The target is a carrier domain-containing protein from Chloroflexota.

Target sequence: MDKQQIVDKVVQTVAEIQEASGRSAVGIGLSTRPVGGLEDFDSLNGVEATVMLSESLGVNIPEDCNPFISKDGKRALSVGEIADTISTYIGSEALVR

Starting nanobody, numbered sequentially along the chain: QVQLAESGGGLVQAGGSLRLSCAASGRTDELKAMGWFRQAPGKERDFVAGIYIKNGFRYYADSVKGRFTITRDNYKNTLYLQMDSLKPEDTAVYYCKGYENYLFGRPKNVVWGQGTLVTVSS

Predicted structure:
Amino acid sequence: MDKQQIVDKVVQTVAEIQEASGRSAVGIGLSTRPVGGLEDFDSLNGVEATVMLSESLGVNIPEDCNPFISKDGKRALSVGEIADTISTYIGSEALVR
Amino acid sequence: QVQLAESGGGLVQAGGSLRLSCAASGRTDELKAMGWFRQAPGKERDFVAGIYIKNGFRYYADSVKGRFTITRDNYKNTLYLQMDSLKPEDTAVYYCKGYENYLFGRPKNVVWGQGTLVTVSS
Repeated sequence: MDKQQIVDKVVQTVAEIQEASGRSAVGIGLSTRPVGGLEDFDSLNGVEATVMLSESLGVNIPEDCNPFISKDGKRALSVGEIADTISTYIGSEALVR
Repeated sequence: QVQLAESGGGLVQAGGSLRLSCAASGRTDELKAMGWFRQAPGKERDFVAGIYIKNGFRYYADSVKGRFTITRDNYKNTLYLQMDSLKPEDTAVYYCKGYENYLFGRPKNVVWGQGTLVTVSS
């Protein structure tokens, strides 16, 4: 699975959450920071999205990890950065560089 | 339609412990995720901890990791926050939040409790 496929799944998942909540899903791209950057998308939505992505991508995201937030907890990650983080959980990362 | 009611707040000295409860009622089978948020005086509401109900996946804000534990009793539909090693900076109104599955024709899938005050004195 390459990075573009992961990006597409991140965008799809975030959009689904916004639409299911009656919120806008317009303009989600690589530079979008879902937590804080989208209407009413908070860290609990990040937890929800993490589980949804784990299931849709078939990856095991470690417990107490949130790829939507930086490791120090101070910064929301962009879609591109989220995809990079998720790539580290996929066993095929060594083959695609 | 889910309702959330927090309890367990109060005054405690620094280093002490409290356990917050959030009782969920109504269509609780529609809950997808639950969490705790807090709002200190003059600050915005901040995330504390969350749990995804289906598989029990948990996530904590860095500021509470190792001190707070989120758990849920599926039979009682009650979310708990065990708060240990409390600090004055933990002083806030604590809110329970829930996300429901979206059902077609329903515009709302987010629910908040009314909040419970936690005061940590030094």

All structures and effects described here come from a prediction model rather than from measurement, and real binding may differ.

## Round 1: Tyr52Phe and Arg58Gln

With the CDR2 replacements Tyr52Phe and Arg58Gln, predicted binding is greatly reduced. In the starting design, Tyr52 lies against target Glu48 and Val51, and Arg58 forms a backbone hydrogen bond with target Asp64. The model cannot place the variant reliably, so the effects of losing a hydroxyl and losing a charge cannot be separated. The starting design remains the baseline.

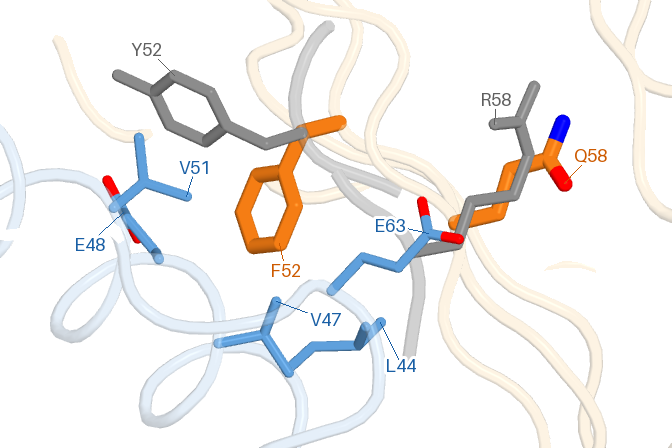
Tyr52Phe and Arg58Gln near target Glu48, Val51 and Glu63, with old side chains gray, new ones orange and target residues blue. Dashes in these pictures mark polar contacts in a single prediction; some don't hold up in repeat predictions, and the text doesn't count them.

## Round 2: Gly35Arg

Gly35Arg, in CDR1, is predicted to impair binding severely. Gly35 only grazes target Leu44, and the variant has no dependable docking arrangement. Glycine's lack of a side chain probably leaves room for the leucine, room that a long, charged arginine would take away.

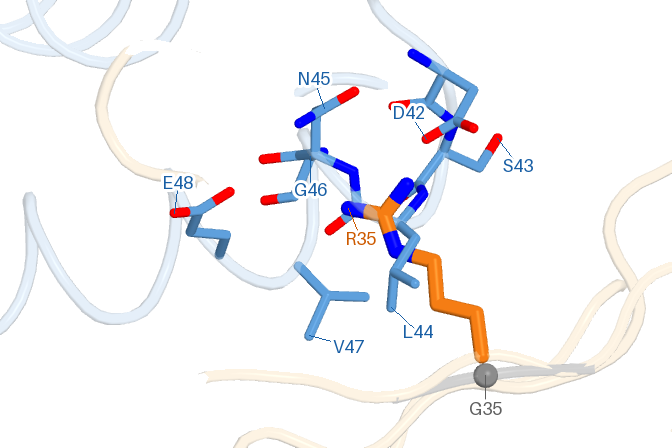
Gly35Arg, laid onto the baseline pose, near target Asp42, Leu44 and Asn45.

## Round 3: Ile51Lys and Tyr59Phe

Combining Ile51Lys and Tyr59Phe in CDR2 makes the nanobody far less likely to bind, by the model. Ile51 has marginal contact with target Leu44, while Tyr59 rests on target Val47, Asp64, Cys65 and Asn66. No clear complex emerges. Ile51 usually faces a nanobody's core, where a charge is costly, but the missing hydroxyl at 59 could also matter.

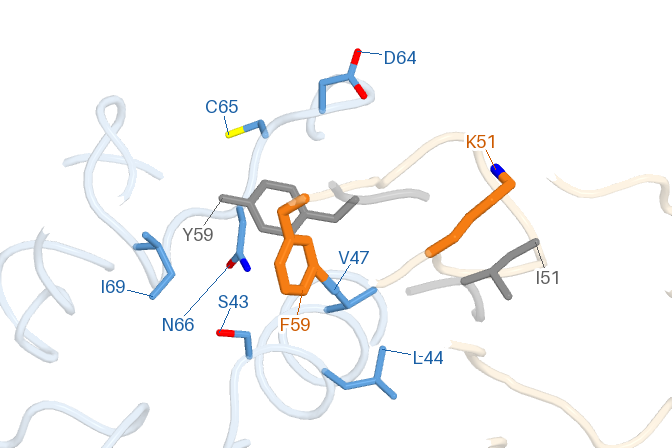
Ile51Lys and Tyr59Phe near target Leu44, Val47, Asp64 and Asn66.

## Round 4: Lys108Arg

Lys108Arg, in CDR3, improves predicted binding. The lysine has no persistent partner, whereas arginine forms a salt bridge with target Glu48, a hydrogen bond to target Ser21 and a backbone hydrogen bond with target Ala20. Binder Ala33 also settles against target Leu44, and binder Pro107 against target Ser21.

Both side chains are positive, so the gain probably comes from arginine's longer reach and flat guanidinium group, which can serve several acceptors at once. This variant becomes the baseline.

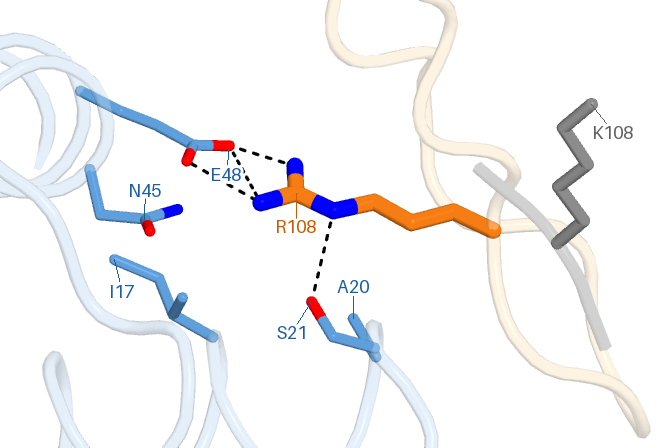
Lys108Arg near target Ala20, Ser21 and Glu48, with the old binder laid onto the new pose.

## Round 5: Lys97Pro

Predicted binding falls steeply with Lys97Pro in CDR3. Lys97 pairs its charge with target Asp42 and lays its hydrocarbon stem against target Leu44. Proline cannot form that salt bridge and may also distort the strand leading into the loop. Either could explain why the model finds no convincing complex.

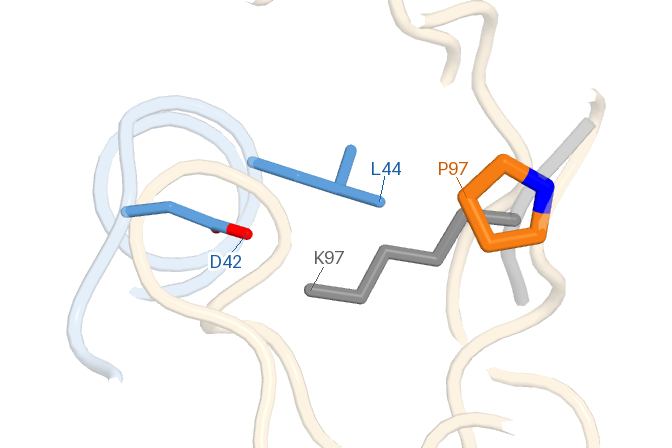
Lys97Pro, laid onto the baseline pose, beside target Asp42 and Leu44.

## Round 6: Gly50Ile and Tyr59Lys

The CDR2 pair Gly50Ile and Tyr59Lys is predicted to weaken binding sharply. Gly50 sits just within reach of target Leu44, and Tyr59 covers target Val47 and the loop from Asp64 to Asn66. The variant's placement is uncertain. Isoleucine may crowd the leucine, and lysine lacks the ring's broad face, but neither effect is isolated.

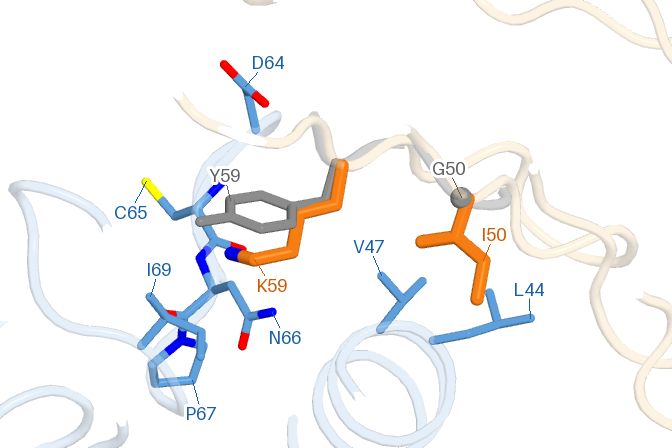
Gly50Ile and Tyr59Lys, laid onto the baseline pose, near target Leu44, Val47 and Asn66.

## Round 7: Tyr99Lys

Tyr99Lys, in CDR3, reduces predicted binding. The tyrosine hydrogen-bonds to target Asp42 and Asn45 and leans on Leu44 and Asn45; lysine only brushes target Leu44, Asn45 and Glu48. Binder Arg108 also loses its hydrogen bond to target Ser21, and binder Pro107 leaves target Gly22. Another positive charge near Lys97 and Arg108 may unsettle the loop, even on an acidic surface.

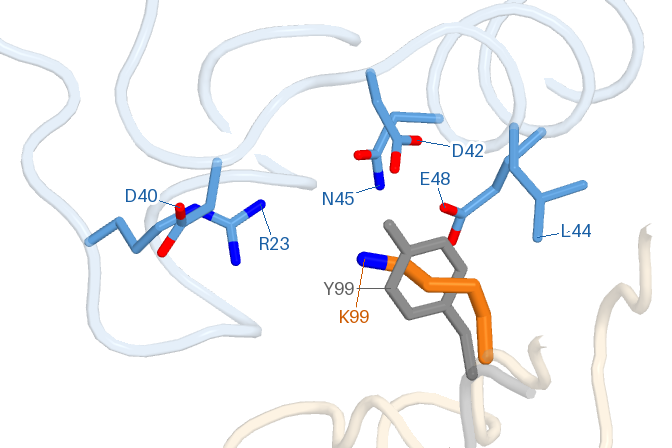
Tyr99Lys among target Asp42, Leu44, Asn45 and Glu48.

## Round 8: Tyr99Ser and Pro107Glu

Together, Tyr99Ser and Pro107Glu in CDR3 leave the design much less likely to bind, by the model. In the baseline, Tyr99 meets target Asp42, Leu44 and Asn45, and Pro107 meets target Ser21 and Gly22. The variant cannot be docked with confidence. Serine offers little nonpolar surface, while glutamate may loosen the loop and repel an acidic target, so either could be responsible.

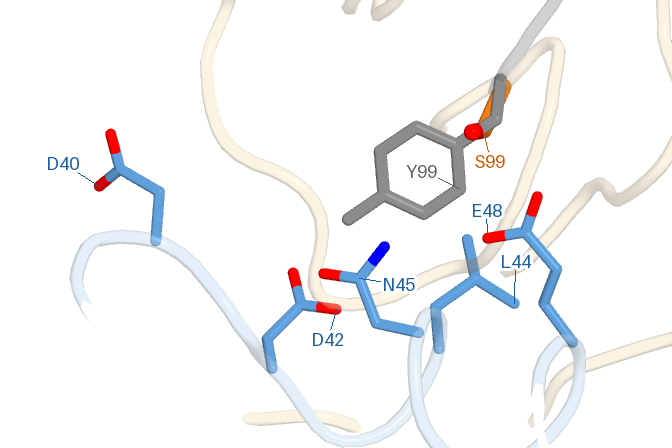
Tyr99Ser, laid onto the baseline pose, near target Asp42, Leu44 and Asn45.

## Round 9: Gly50Trp and Tyr52Met

For Gly50Trp with Tyr52Met, both in CDR2, predicted binding is heavily reduced. The model settles on no reliable arrangement. Tryptophan probably overfills the space between binder Gly50 and target Leu44, although methionine also removes the ring that lies against target Glu48 and Val51.

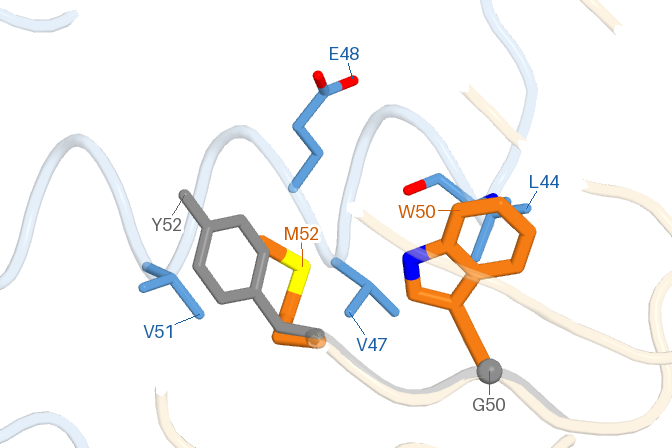
Gly50Trp and Tyr52Met, laid onto the baseline pose, near target Leu44, Glu48 and Val51.

## Round 10: Gly35Lys and Asn55Gln

Gly35Lys in CDR1 and Asn55Gln in CDR2 are predicted to impair binding greatly. The original residues make only faint contact, with target Leu44 and Val51 respectively, yet the variant has no well-defined complex. Given round 2, crowding at binder position 35 is the likelier cause, though the glutamine is not tested alone.

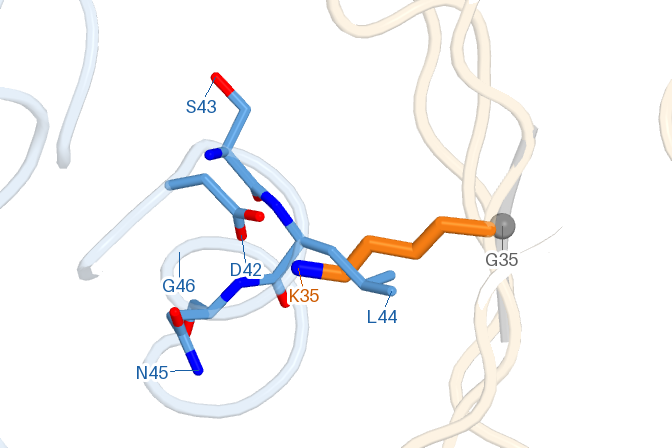
Gly35Lys, laid onto the baseline pose, near target Asp42, Ser43 and Leu44.

## Round 11: Gly50Tyr

On its own, Gly50Tyr in CDR2 causes a large drop in predicted binding. The glycine's light contact with target Leu44 gives way to an uncertain placement of the whole nanobody. This isolates position 50 and suggests that bulk there could suffice to explain rounds 6 and 9. A residue with little contact can still matter for the space it leaves.

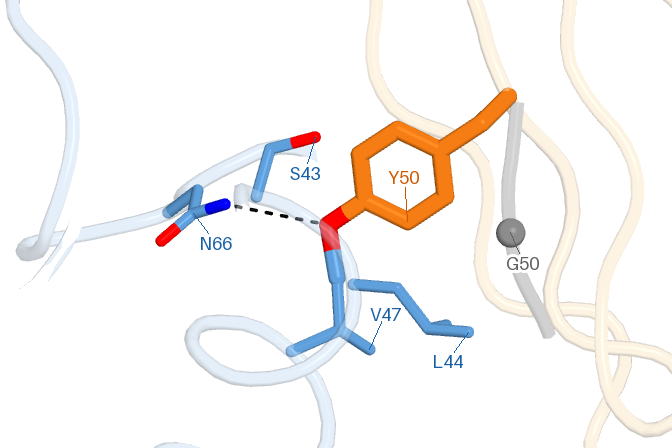
Gly50Tyr near target Ser43, Leu44, Val47 and Asn66.

## Round 12: Phe57Tyr

With Phe57Tyr in CDR2, the nanobody is more likely to bind, by the model. The ring stays against target Val47, Thr50 and Val51, gives up contact with target Glu63, and gains a hydrogen bond to the backbone of target Cys65. Binder Tyr59 loses touch with target Val47. The added hydroxyl appears to anchor the ring to a loop while preserving its fit on the helix. The baseline now includes Tyr57.

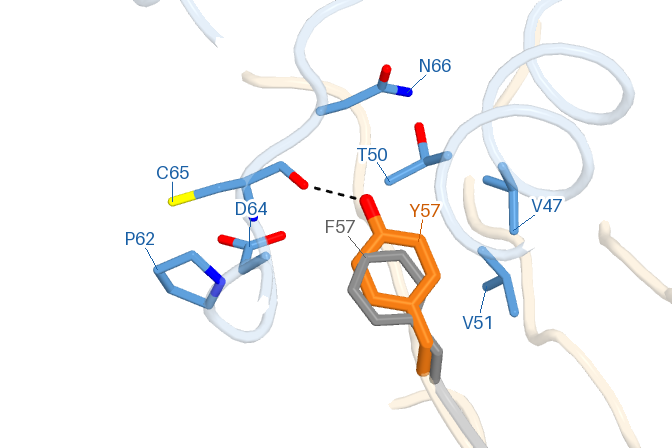
Phe57Tyr beside target Val47, Thr50, Val51 and Cys65.

## Round 13: Arg58Tyr

Arg58Tyr, in CDR2, leaves predicted binding essentially unchanged. A backbone hydrogen bond with target Asp64 is exchanged for a hydrogen bond to target Glu63. The trade seems even, suggesting that this position does not require a positive charge. The baseline keeps Arg58.

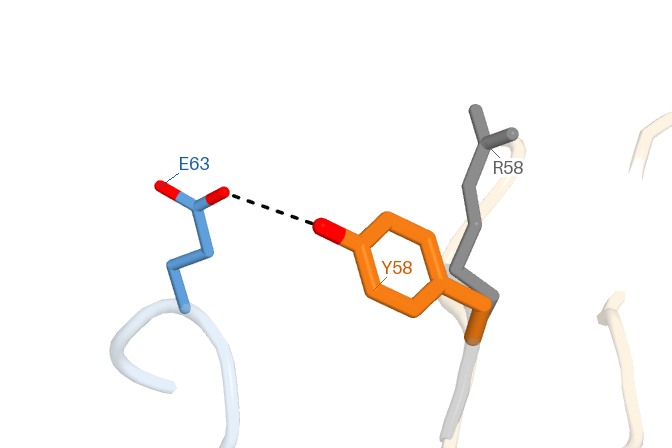
Arg58Tyr beside target Glu63.

## Round 14: Tyr99Arg and Arg106Met

Predicted binding is reduced by the CDR3 pair Tyr99Arg and Arg106Met. Arg99 keeps contact with target Leu44 and trades the hydrogen bonds to target Asp42 and Asn45 for a salt bridge with target Glu48. Position 106 skims target Ala20 with either side chain.

As in round 7, binder Arg108 loses its bond to target Ser21 and Pro107 leaves target Gly22; binder Phe47 also parts from target Leu44. Arg99 may compete with Arg108 for the same glutamate, though a contribution from Met106 cannot be excluded.

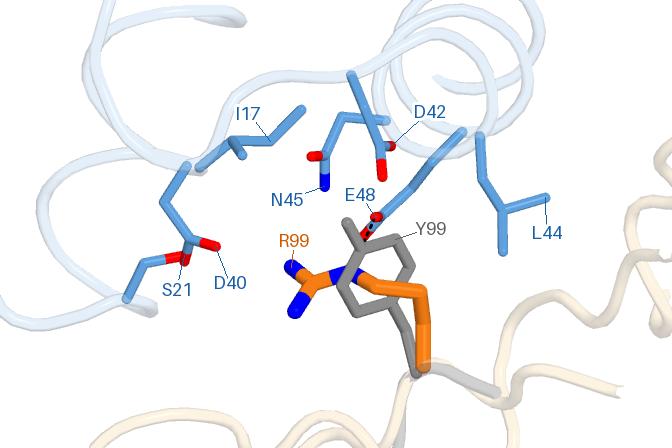
Tyr99Arg near target Ser21, Asp42, Leu44 and Glu48.

## Round 15: Arg108Met

Arg108Met, in CDR3, is predicted to impair binding markedly. Methionine merely rests on target Ser21, without arginine's hydrogen bonds to target Ala20 and Ser21 or its salt bridge with Glu48. Binder Phe47 and Pro107 lose contact with target Leu44 and Gly22 respectively, and a new bond from binder Tyr57 to the backbone of target Pro62 does not compensate. A long side chain without the polar tip appears insufficient.

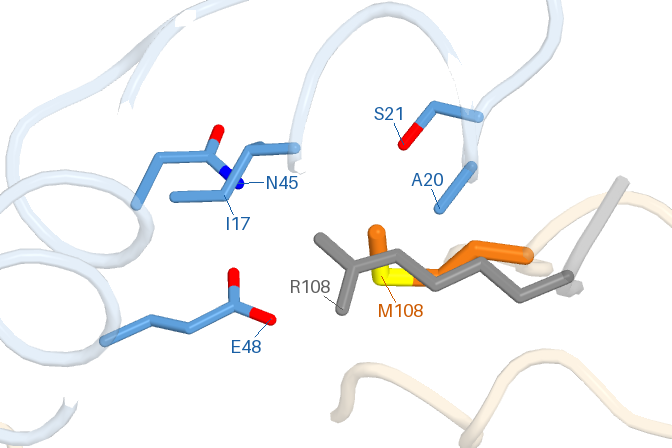
Arg108Met near target Ala20, Ser21 and Glu48.

## Round 16: Tyr59Asn and Pro107Asn

The model rates Tyr59Asn in CDR2 with Pro107Asn in CDR3 as less likely to bind. Where Tyr59 spans target Asp64, Cys65 and Asn66, asparagine reaches only Asn66. Asn107 keeps target Ser21 but loses Gly22. Both contact patches shrink, and either may account for the decline.

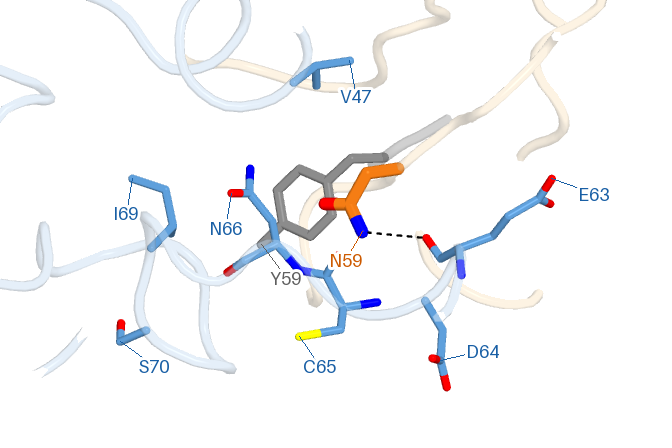
Tyr59Asn near target Asp64, Cys65 and Asn66.

## Round 17: Arg108Tyr

Under Arg108Tyr in CDR3, predicted binding is much reduced. Tyrosine retains the backbone bond with target Ala20 and lies against Ala20 and Ser21. However, the hydrogen bond to Ser21 disappears, and the salt bridge with target Glu48 becomes an ordinary hydrogen bond. Binder Pro107 also lifts off target Ser21 and Gly22. Considering lysine and methionine too, this site seems to need arginine's combination of charge and hydrogen-bonding geometry.

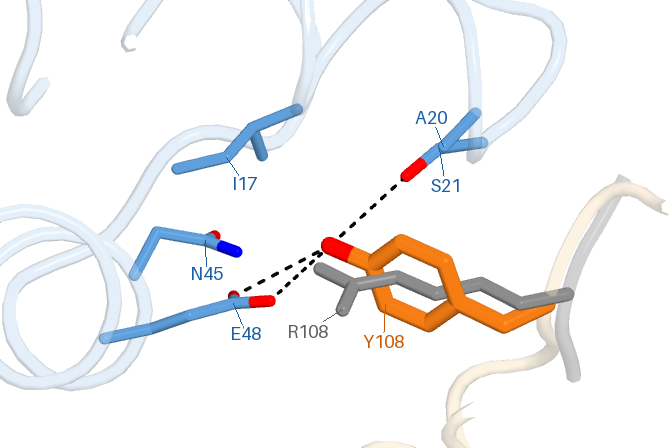
Arg108Tyr near target Ala20, Ser21 and Glu48.

## Round 18: Tyr52His and Tyr99Val

Tyr52His in CDR2 and Tyr99Val in CDR3 together improve predicted binding. Histidine keeps the contacts with target Glu48 and Val51, while valine holds only target Leu44, giving up Asp42 and Asn45. Binder Asn55 closes onto target Val51, but binder Phe47 leaves target Leu44, and binder Lys54 loses its salt bridge with target Glu55.

These contacts do not explain the gain, and neither replacement can be credited alone. They do suggest that Tyr99's hydrogen bonds are dispensable here. Both replacements enter the baseline.

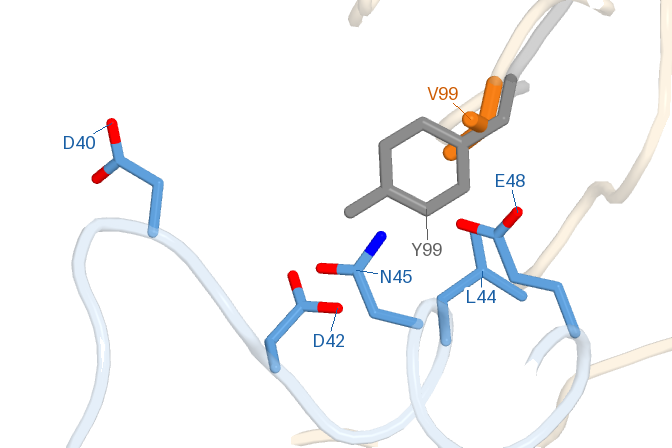
Tyr99Val near target Asp42, Leu44 and Asn45.

## Round 19: Tyr102Leu

Tyr102Leu, in CDR3, makes no appreciable difference to predicted binding. Leucine sits against target Ala20 as tyrosine does, and binder Lys32 picks up contact with target Met52. Either side chain seems adequate to cover an alanine's methyl group. The baseline retains Tyr102.

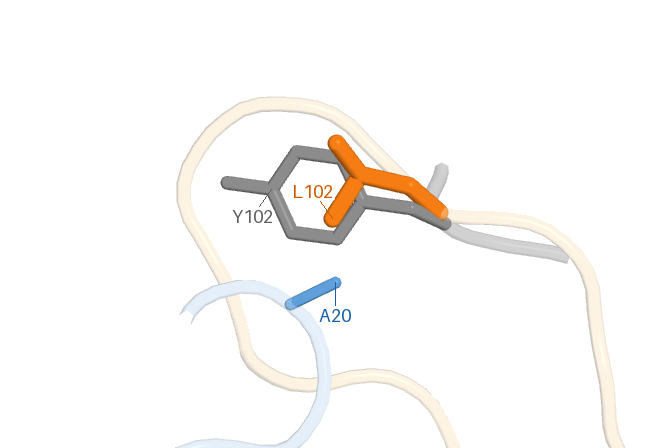
Tyr102Leu beside target Ala20.

## What the predictions favor

The best design is the baseline from round 18, carrying Tyr52His, Phe57Tyr, Tyr99Val and Lys108Arg. Its predicted binding is greatly improved over the start, and its interface is modelled with confidence.

Final sequence: QVQLAESGGGLVQAGGSLRLSCAASGRTDELKAMGWFRQAPGKERDFVAGIHIKNGYRYYADSVKGRFTITRDNYKNTLYLQMDSLKPEDTAVYYCKGVENYLFGRPRNVVWGQGTLVTVSS

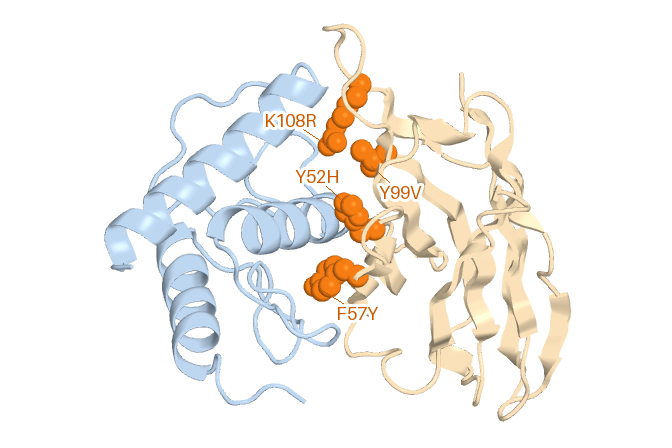
The final complex, with the target pale blue, the binder pale orange and side chains that differ from the start as orange spheres.

The predictions favor a roomy, largely nonpolar pocket for target Leu44, lined by binder Ala33, Phe37, Val99 and the stem of Lys97. Binder positions 35 and 50 are best left as glycine, since every larger residue tried there accompanies a steep predicted loss.

Around this pocket, the model prefers positive charges with specific partners. Arginine at binder position 108 links target Glu48 to Ala20 and Ser21, and binder Lys97 pairs with target Asp42. Binder Lys32, Arg58 and Lys65 meet target Glu48, Glu63 and Asp64 respectively, although position 58 also accepts tyrosine.

In CDR2, rings suit the surface around target Val47 and Val51. Tyrosine at 57 covers that patch and bonds to the backbone of target Cys65, with His52 and Tyr59 alongside. Tyr59 and CDR3's Pro107 seem worth keeping, though each is replaced only in combination with another residue.

The changes to avoid, by these predictions, are bulk at binder positions 35 and 50, proline at 97, a long positive side chain at 99, and a neutral residue in place of Arg108.